# Editing a nanobody against a GyrI-like domain

The target is a bacterial GyrI-like domain-containing protein.

Target sequence: MRFEVVMAEPRPMLYLTRTATMEPRDVEAIMGEAFGAIGAFLATSGVIPAGPPIAVYRDWDMKTGTMKIDLGFPVVSGDVPKASGGVHSGTTPAGKALKAVHHGPYRKLRDTYGALEAHMKQRGMPMSAMAWEVYVSDPDKTPEADLVTEVYMALP

Starting nanobody, numbered sequentially: QVQLQESGGGLVQPGGSLRLSCAASGSSSRNNMMGWYRQTPGNQRELVATITEDGDTDYADSLKGRFTISRENAENTVYLQMNSLKPEDTAIYYCKYTKFFMGRGVDIYWGQGTQVTVSS

In silico complex, binder last:
């Protein structure tokens, strides 16, 4: 697996925030619900996403096994004021990050995180405070084996 | 594959002390939680104490002040210092190692257990 240090550029974003346990089934259920809700909000508000969906993992607590997830879409700056209710406006993650490209089923993403962690440790990189996933391929139109997901681990 | 090796159990009189240790091998550990649980026959395993990689601890309320959890990250080893032991502390003590993969996986490993018996 290839790893690349990149500089992520911030983009305007509309998103929902959820608290999840770190259990994959809980995360999958929350992502399904949240992406459905933000998708409906964008359609009702006349907002066309400016790029693929994004999930941002933050504020994980190893003691409780919980974290926050921001789930949403980049948007054009003119759509930022349309945020309302539980839909927040902000920016996509920015700054230095370690990037990997995951090919295949989402259930195998654990292997990609394992590989990222091993690479970071081998290089003496500090622990990340944030991770995010960009779902480049649409799972409704793409066979599971052909899914492409970008995975990013924030670097200081 | 993480392997857990507990040691330090045994027979002790009331008021005595024991120090349990648990060494985790097979992975260098970031994003994990280590801890101790105990079990008596016919009951579920109950929390004794947990500790994160950065040293944040949690204890069962009834055990505060008598038990201390500590951790040596370089050797991936967790310790439980048990003081002022009572017959009620008699149980099998299990080491637990929990590894997180961000939200895409949780692996839980249990040791085989070490018997602690507090008896006059």
């Amino acid at each position: 697996m290839r790893f690349e240090v990149v500089m992520a550029e911030p983009r305007p974003m509309l998103y929902l925030t959820r608290t999840a346990t770190m259990e994959p089934r809980d995360v999958e259920a929350i992502m399904g619900e949240a992406f459905g809700a933000i998708g409906a909000f964008l359609a009702t508000s006349g907002v066309i996403p400016a790029g693929p969906p994004i999930a941002v993992y933050r504020d994980w607590d190893m003691k409780t096994g919980t974290m926050k997830i921001d789930l949403g879409f980049p948007v054009v700056s003119g759509d930022v004021p349309k945020a309302s209710g539980g839909v927040h406006s902000g920016t996509t993650p920015a700054g230095k990050a370690l990037k990997a490209v995951h090919h295949g089923p989402y259930r195998k993403l654990r292997d990609t995180y394992g590989a990222l962690e091993a690479h970071m440790k081998q290089r003496g990189m500090p622990m990340s405070a944030m991770a995010w996933e960009v779902y480049v391929s649409d799972p409704d139109k793409t066979p599971e084996a052909d899914l492409v997901t970008e995975v990013y681990m924030a670097l200081p | 594959q993480v392997q857990l090796q507990e040691s330090g159990g045994g027979l002790v009189q009331p008021g005595g002390s024991l120090r349990l240790s648990c060494a985790a091998s097979g992975s260098s550990s970031r994003n994990n939680m280590m801890g101790w649980y105990r079990q008596t026959p016919g009951n579920q395993r109950e929390l004794v104490a947990t500790i994160t990689e950065d040293g944040d601890t949690d204890y069962a309320d009834s055990l505060k002040g008598r038990f201390t959890i500590s951790r040596e990250n370089a050797e991936n080893t967790v310790y439980l210092q048990m003081n002022s032991l009572k017959p009620e502390d008699t149980a099998i003590y299990y080491c637990k190692y929990t590894k997180f993969f961000m939200g895409r996986g949780v692996d839980i490993y249990w040791g085989q257990g070490t018997q602690v018996t507090v008896s006059s």

Every structure and outcome here comes from a model's prediction, and none from an experiment.

Round 1. Arg30→Lys, Arg104→Val and Gly105→Ile in the binder are expected to lower affinity sharply. The variant cannot be placed reliably, so the parent's contacts are our only guide. Arg104 in CDR3 lies along the target's Leu109, Arg110 and Tyr113, hydrogen bonds to Tyr57 and Tyr135, and forms a salt bridge with Glu133. Valine can make none of those polar contacts, a plausible cause, though the other edits may contribute.

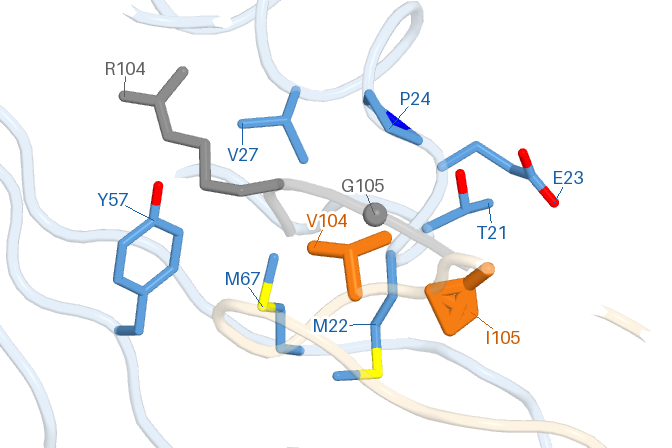
Arg104→Val and Gly105→Ile, overlaid on the parent's pose near target Pro24, Val27 and Tyr57, with old side chains gray, new ones orange and target residues blue. The close-ups each come from a single predicted structure, whose polar contacts are dashed; only those that persist from model to model count as bonds in the text.

Round 2. The Glu53→Val, Met102→Glu, Asp107→Tyr variant's affinity is estimated to be far below the parent's. Again there is no dependable pose. Binder Met102 sits among the target's Tyr57, Trp60, Tyr113 and Ala131, a largely aromatic pocket that probably suits a carboxylate poorly. Replacing Asp107 also removes a salt bridge to target Arg110, while Glu53 only grazes the target.

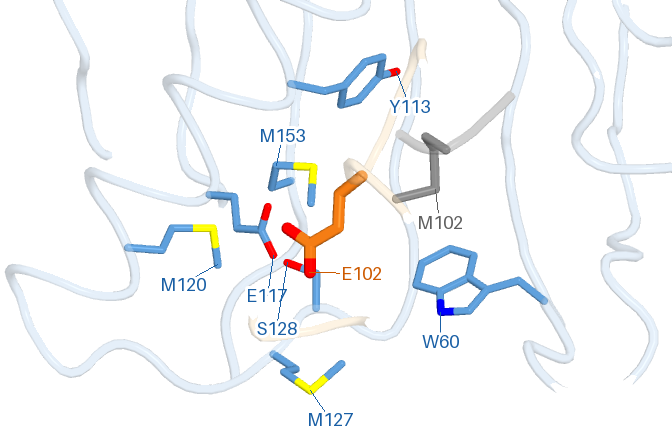
Met102→Glu, overlaid on the parent's pose among target Trp60, Tyr113 and Met153.

Round 3. For Arg30→Phe alone, the takeaway is that predicted binding improves. This CDR1 arginine lay against target Lys121 and hydrogen bonded to the backbone of Met125. The phenyl ring instead rests on Glu117, Met120, Lys121 and Met127. I infer that the methionines and the lysine's aliphatic stem favor a ring over another positive charge. Binder Asn31 also gains a hydrogen bond to target Trp60, and Glu53 a salt bridge to Lys121. This variant becomes the parent.

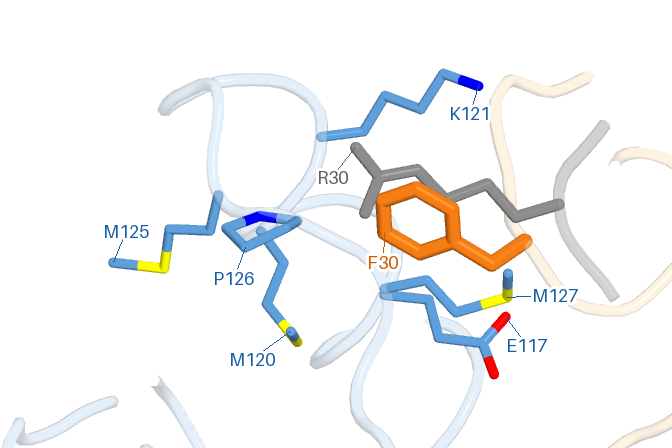
Arg30→Phe beside target Glu117, Met120, Lys121 and Met127.

Round 4. Met102→Ile leaves predicted affinity diminished relative to the parent. Isoleucine keeps contact with target Tyr57 and Trp60 but loses Tyr113, Ala131 and Met153. Hydrophobicity alone is evidently insufficient: the pocket seems to need methionine's reach and flexibility, which a shorter, branched side chain lacks.

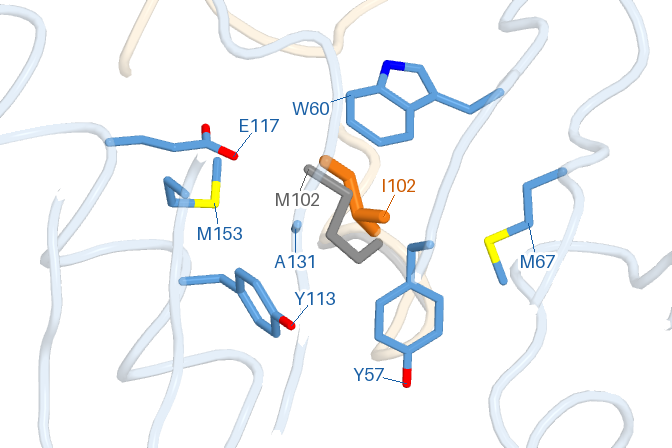
Met102→Ile among target Tyr57, Trp60, Tyr113, Ala131 and Met153.

Round 5. The predicted outcome for Ser28→Thr, Phe101→Tyr and Val106→Tyr is a wash against the parent. Binder Thr28 hydrogen bonds to target Lys121, and binder Tyr106 gives up valine's contact with Met22 for a hydrogen bond to Glu23. Tyr101 stays against Arg110 and Gly114 but leaves Tyr113. The binder's Glu53 and Lys99 lose their salt bridges, so gains and losses may cancel. The parent is kept.

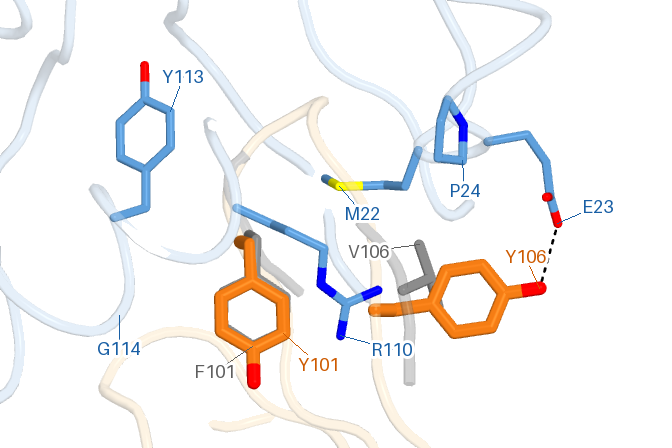
Val106→Tyr and Phe101→Tyr near target Met22, Glu23, Arg110 and Tyr113.

Round 6. Ser29→Lys, Phe30→Tyr and Val106→Tyr are expected to weaken binding greatly. No trustworthy pose emerges. Tyrosine at 106 was tolerated in round 5, and tyrosine at 30 preserves the ring. My tentative suspect is Lys29, which puts a long cation where a small serine just brushed the target's Glu117 and Lys121.

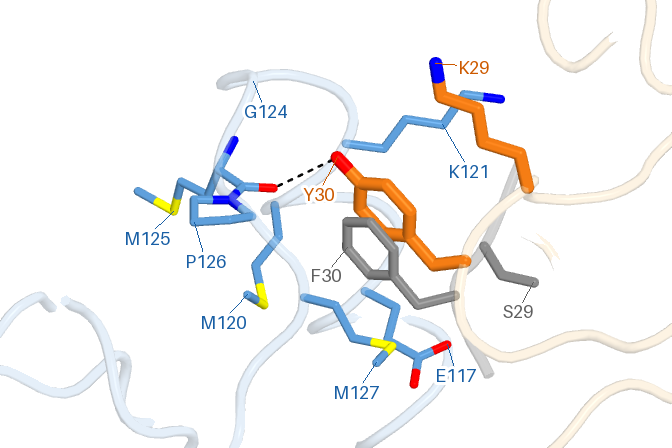
Phe30→Tyr and Ser29→Lys near target Glu117, Met120, Lys121 and Met127.

Round 7. With Phe30→Leu, Phe100→Asp and Asp107→Glu, affinity is estimated to be much lower than the parent's. The complex is too uncertain to read. Binder Phe100 lies against target Met22 and Met62, a greasy surface with little to offer aspartate. Leu30 also gives up the aromatic face, and Glu107 lengthens the partner of target Arg110, so the blame cannot be assigned.

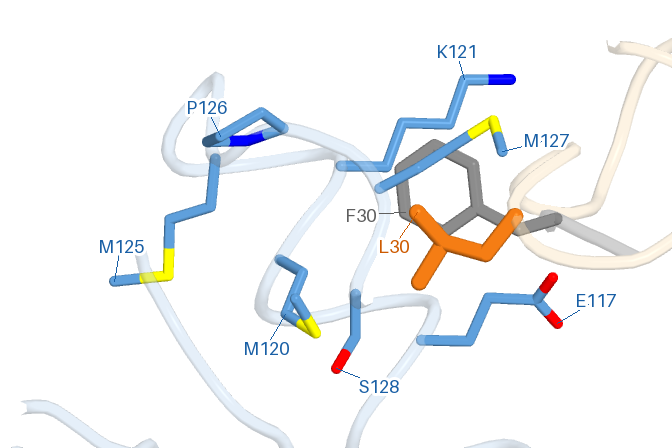
Phe30→Leu beside target Glu117, Met120, Lys121 and Met127.

Round 8. For Asp56→Gly, Gly103→Ser and Gly105→Tyr, the modelled takeaway is that binding deteriorates badly. The nanobody shifts on the target. Ser103 now meets target Trp60 and Ser128, and Tyr105 meets Arg110 and Tyr113. But position 56 loses target Lys63, binder Asn31 loses its hydrogen bonds, and binder Lys99 ends up near the like charge of Arg110. The glycines may be what lets CDR3 fit in its original position.

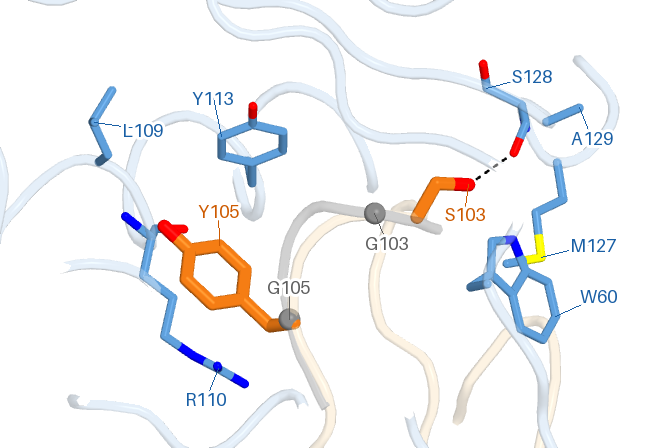
Gly103→Ser and Gly105→Tyr near target Trp60, Arg110, Tyr113 and Ser128, with the old binder overlaid on the new pose.

Round 9. Met102→Asp leaves predicted affinity severely diminished. The variant has no reliable pose, and this time a single edit is responsible. Aspartate is probably too short to span the pocket from target Trp60 to Met153, and burying its charge would be costly. That strengthens the suspicion of Glu102 in round 2.

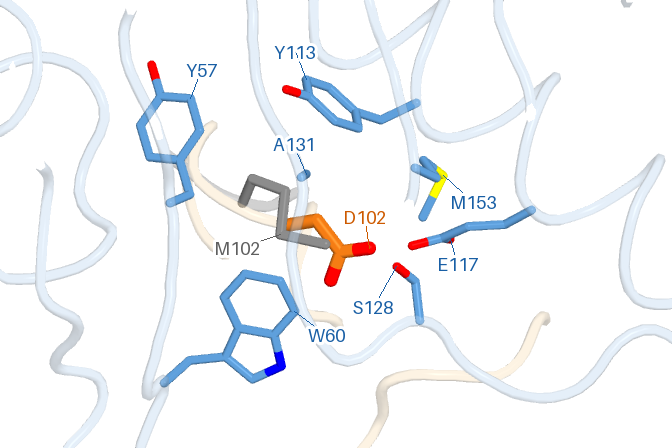
Met102→Asp among target Tyr57, Trp60, Tyr113 and Met153.

Round 10. The predicted outcome for Glu53→Ser, Phe101→Tyr and Val106→Tyr is a gain over the parent. Binder Tyr106 again hydrogen bonds to target Glu23, and Tyr101 lies against Arg110 and Tyr113. Ser53 in CDR2 gives up the salt bridge to Lys121 and hardly reaches the target. Round 5 had the same tyrosines, with Thr28 and Glu53, so their context seems to matter, though the contacts do not clearly explain the gain. All three edits carry forward.

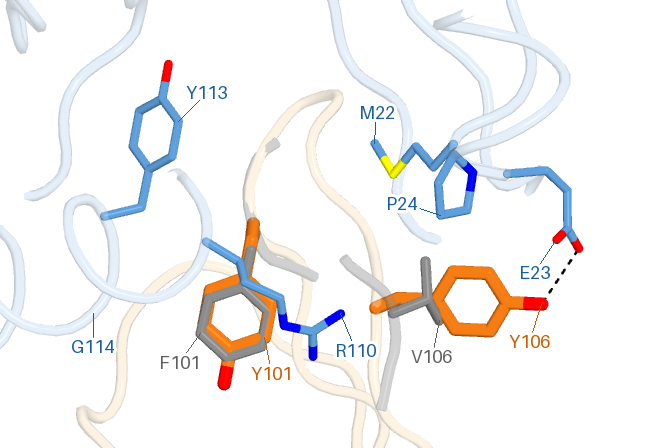
Val106→Tyr and Phe101→Tyr beside target Glu23, Arg110 and Tyr113.

Round 11. Met33→Gln, Ser53→Tyr and Arg104→Lys are expected to lower affinity. Binder positions 33 and 53 remain at the fringe of the interface. Lys104 keeps the salt bridge to target Glu133 and switches its hydrogen bond from Tyr135 to Tyr57, while binder Lys99 loses its salt bridge to Glu117. That loss may contribute, but these modest changes give no clear explanation.

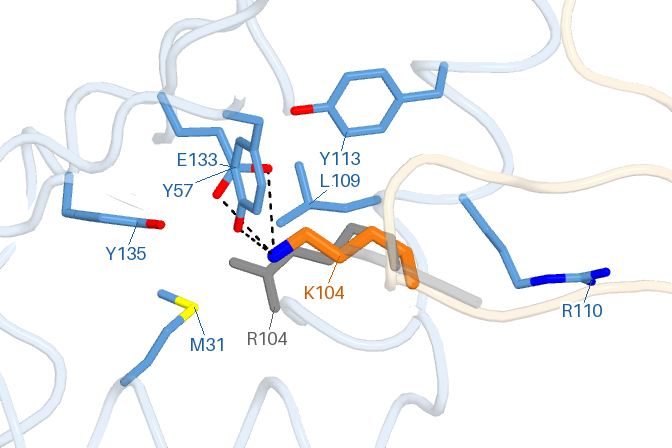
Arg104→Lys among target Tyr57, Tyr113, Glu133 and Tyr135.

Round 12. The Asn31→Asp, Tyr101→Lys, Met102→Tyr variant's affinity is estimated to fall far short of the parent's. It has no credible pose, and each edit has a possible liability. Asp31 puts an acid where asparagine hydrogen bonded to target Glu117, Lys101 puts a cation against target Arg110, and Tyr102 brings a rigid ring into the pocket that flexible methionine filled.

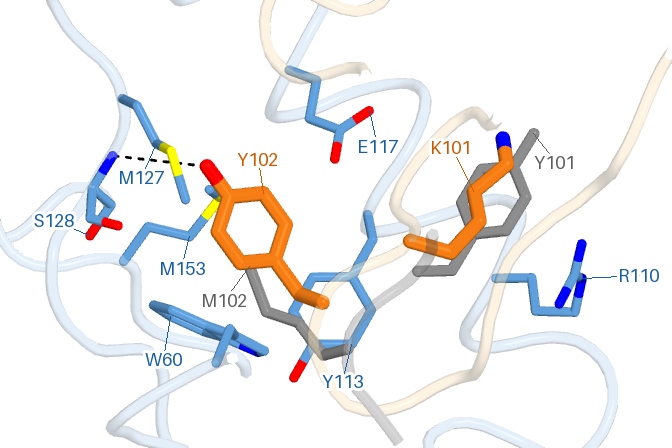
Met102→Tyr and Tyr101→Lys near target Trp60, Arg110, Tyr113 and Met153.

Round 13. For Asn31→Leu, Lys99→Arg and Arg104→His, the takeaway is that predicted binding improves. Leu31 trades hydrogen bonds for hydrophobic contact with target Trp60, Met62 and Met127. Arg99 preserves the salt bridge to Glu117. His104 hydrogen bonds to Tyr57 and Glu133 while staying against Leu109, Arg110 and Tyr113, so a salt bridge appears dispensable there. None can be credited separately, and all three enter the new parent.

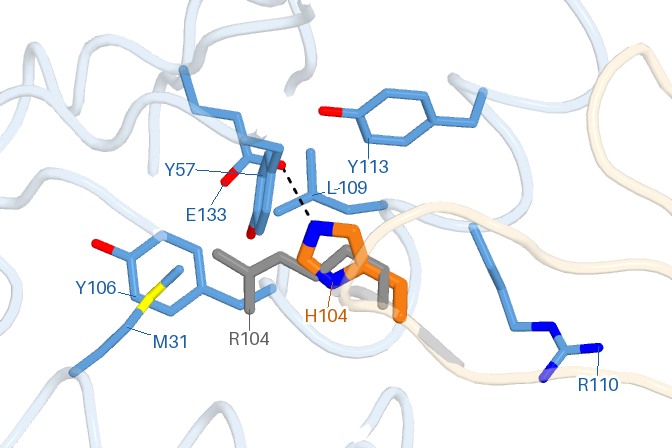
Arg104→His among target Tyr57, Leu109, Arg110, Tyr113 and Glu133.

Round 14. Phe30→His, Tyr101→Asp and Gly103→Ile leave predicted affinity greatly diminished. Without a reliable pose, I can only reason from the parent. Histidine is more polar than the phenyl ring resting on target Met120 and Met127. Asp101 could pair with Arg110 but gives up a ring against it, and Ile103 may crowd the space near target Val27, Tyr57 and Met67.

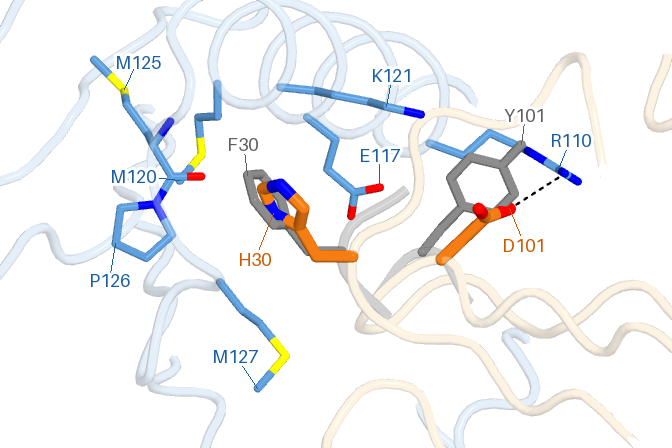
Phe30→His and Tyr101→Asp near target Arg110, Met120, Lys121 and Met127.

Round 15. The predicted outcome for Asp54→Trp, Arg99→Pro and Tyr101→Met is a heavy loss against the parent. Trp54 and Met101 keep their predecessors' partners, target Met62 and Arg110. Pro99, however, loses the salt bridge to Glu117 and may constrain the base of CDR3, making it the likeliest cause. Binder Leu31 also slips off target Met62.

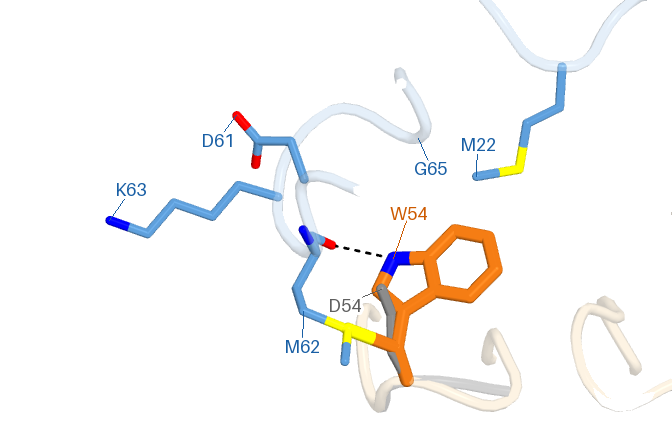
Asp54→Trp near target Asp61, Met62 and Lys63, with the old binder overlaid on the new pose.

Round 16. Ser28→Ala, Met33→Phe and His104→Tyr are expected to cut affinity substantially. Ala28 keeps serine's contacts, and Phe33 settles against target Met62. Tyr104 lies against Pro24, Val27 and Tyr57, abandoning histidine's hydrogen bonds to Tyr57 and Glu133. Binder Met102 also loses target Tyr57 and Tyr113. The larger ring probably cannot take histidine's place and disturbs its neighbor.

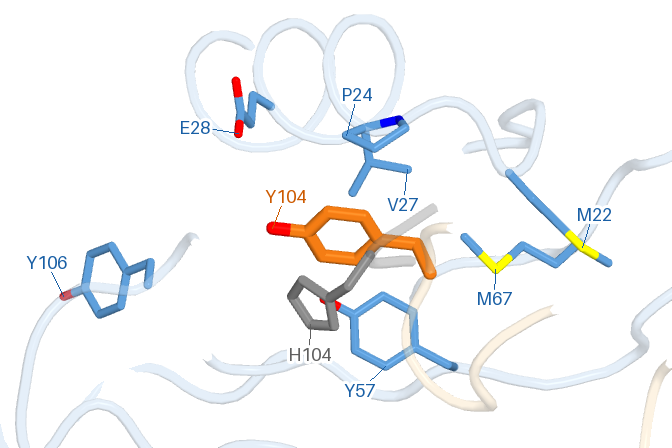
His104→Tyr near target Pro24, Val27 and Tyr57.

Round 17. With Phe100→Pro, Met102→Lys and Gly103→Ser, affinity is estimated to be far lower than the parent's. The binder cannot be placed with any assurance. Lysine has methionine's reach but would bring a charge into the target's aromatic pocket. Pro100 removes the ring from target Met22 and Met62, and together with Ser103 may restrict the loop's shape.

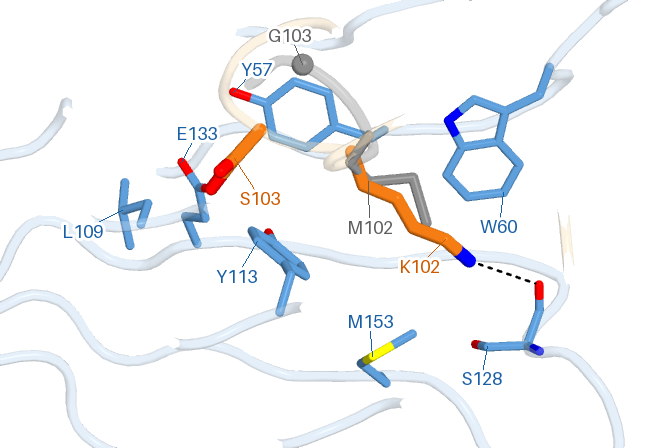
Met102→Lys and Gly103→Ser near target Tyr57, Trp60, Tyr113 and Met153.

Round 18. For Phe30→Tyr alone, the takeaway is that predicted binding holds steady. The ring keeps its contacts and adds target Pro126, and the residue gains hydrogen bonds to the backbone of Met120, Lys121 and Met125. These may only repay the cost of taking a hydroxyl out of water. The result also suggests that Tyr30 was not the main problem in round 6. The parent is kept.

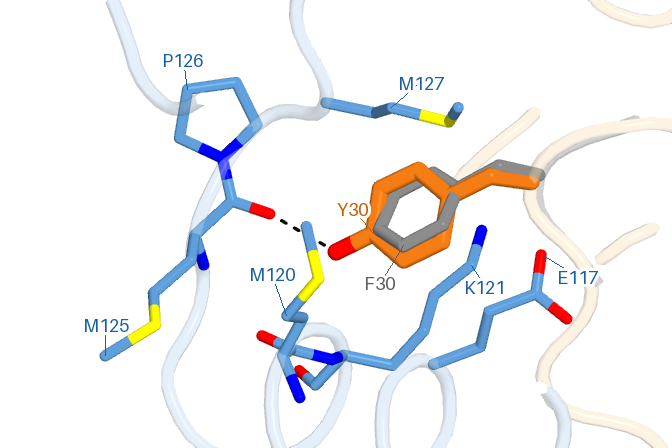
Phe30→Tyr beside target Met120, Lys121, Met125 and Pro126.

The best design overall comes from round 13 and carries Arg30→Phe, Asn31→Leu, Glu53→Ser, Lys99→Arg, Phe101→Tyr, Arg104→His and Val106→Tyr. It is predicted to bind far better than the starting nanobody, with a confidently modelled interface.

Final sequence: QVQLQESGGGLVQPGGSLRLSCAASGSSSFLNMMGWYRQTPGNQRELVATITSDGDTDYADSLKGRFTISRENAENTVYLQMNSLKPEDTAIYYCKYTRFYMGHGYDIYWGQGTQVTVSS

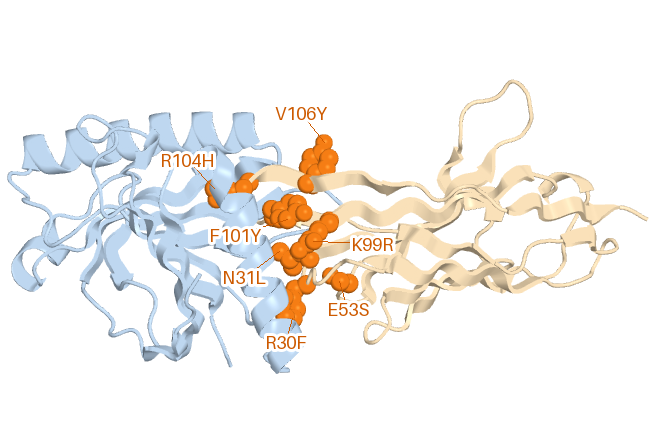
The final complex, with the target pale blue, the binder pale orange and side chains that differ from the start as orange spheres.

For this target, the predictions favor hydrophobic contact from CDR1 and CDR3, supported by well-placed polar groups. Single edits give the firmest lessons. Binder position 102 wants methionine, long, flexible and uncharged, in the pocket lined by target Tyr57, Trp60, Tyr113 and Met153. Position 30 wants phenylalanine or tyrosine against target Met120, Lys121 and Met127.

The remaining preferences are inferred from grouped edits. They favor binder Leu31 and Phe100 on the surface around target Met62, an aromatic ring at 101 against Arg110, and tyrosine at 106 beside Glu23. Position 104 suits a side chain that can lie along target Tyr113 while hydrogen bonding to Glu133, as histidine does. A cation at 99 pairs with target Glu117, and binder Asp107 with Arg110.

The predictions argue against charge or branching at binder position 102. More tentatively, they disfavor charged residues at 100 and 101, proline at 99 or 100, valine or tyrosine at 104, and any side chain replacing the glycines at 103 and 105. Extra contacts alone do not ensure better predicted binding, especially when they come with CDR3 moving out of place.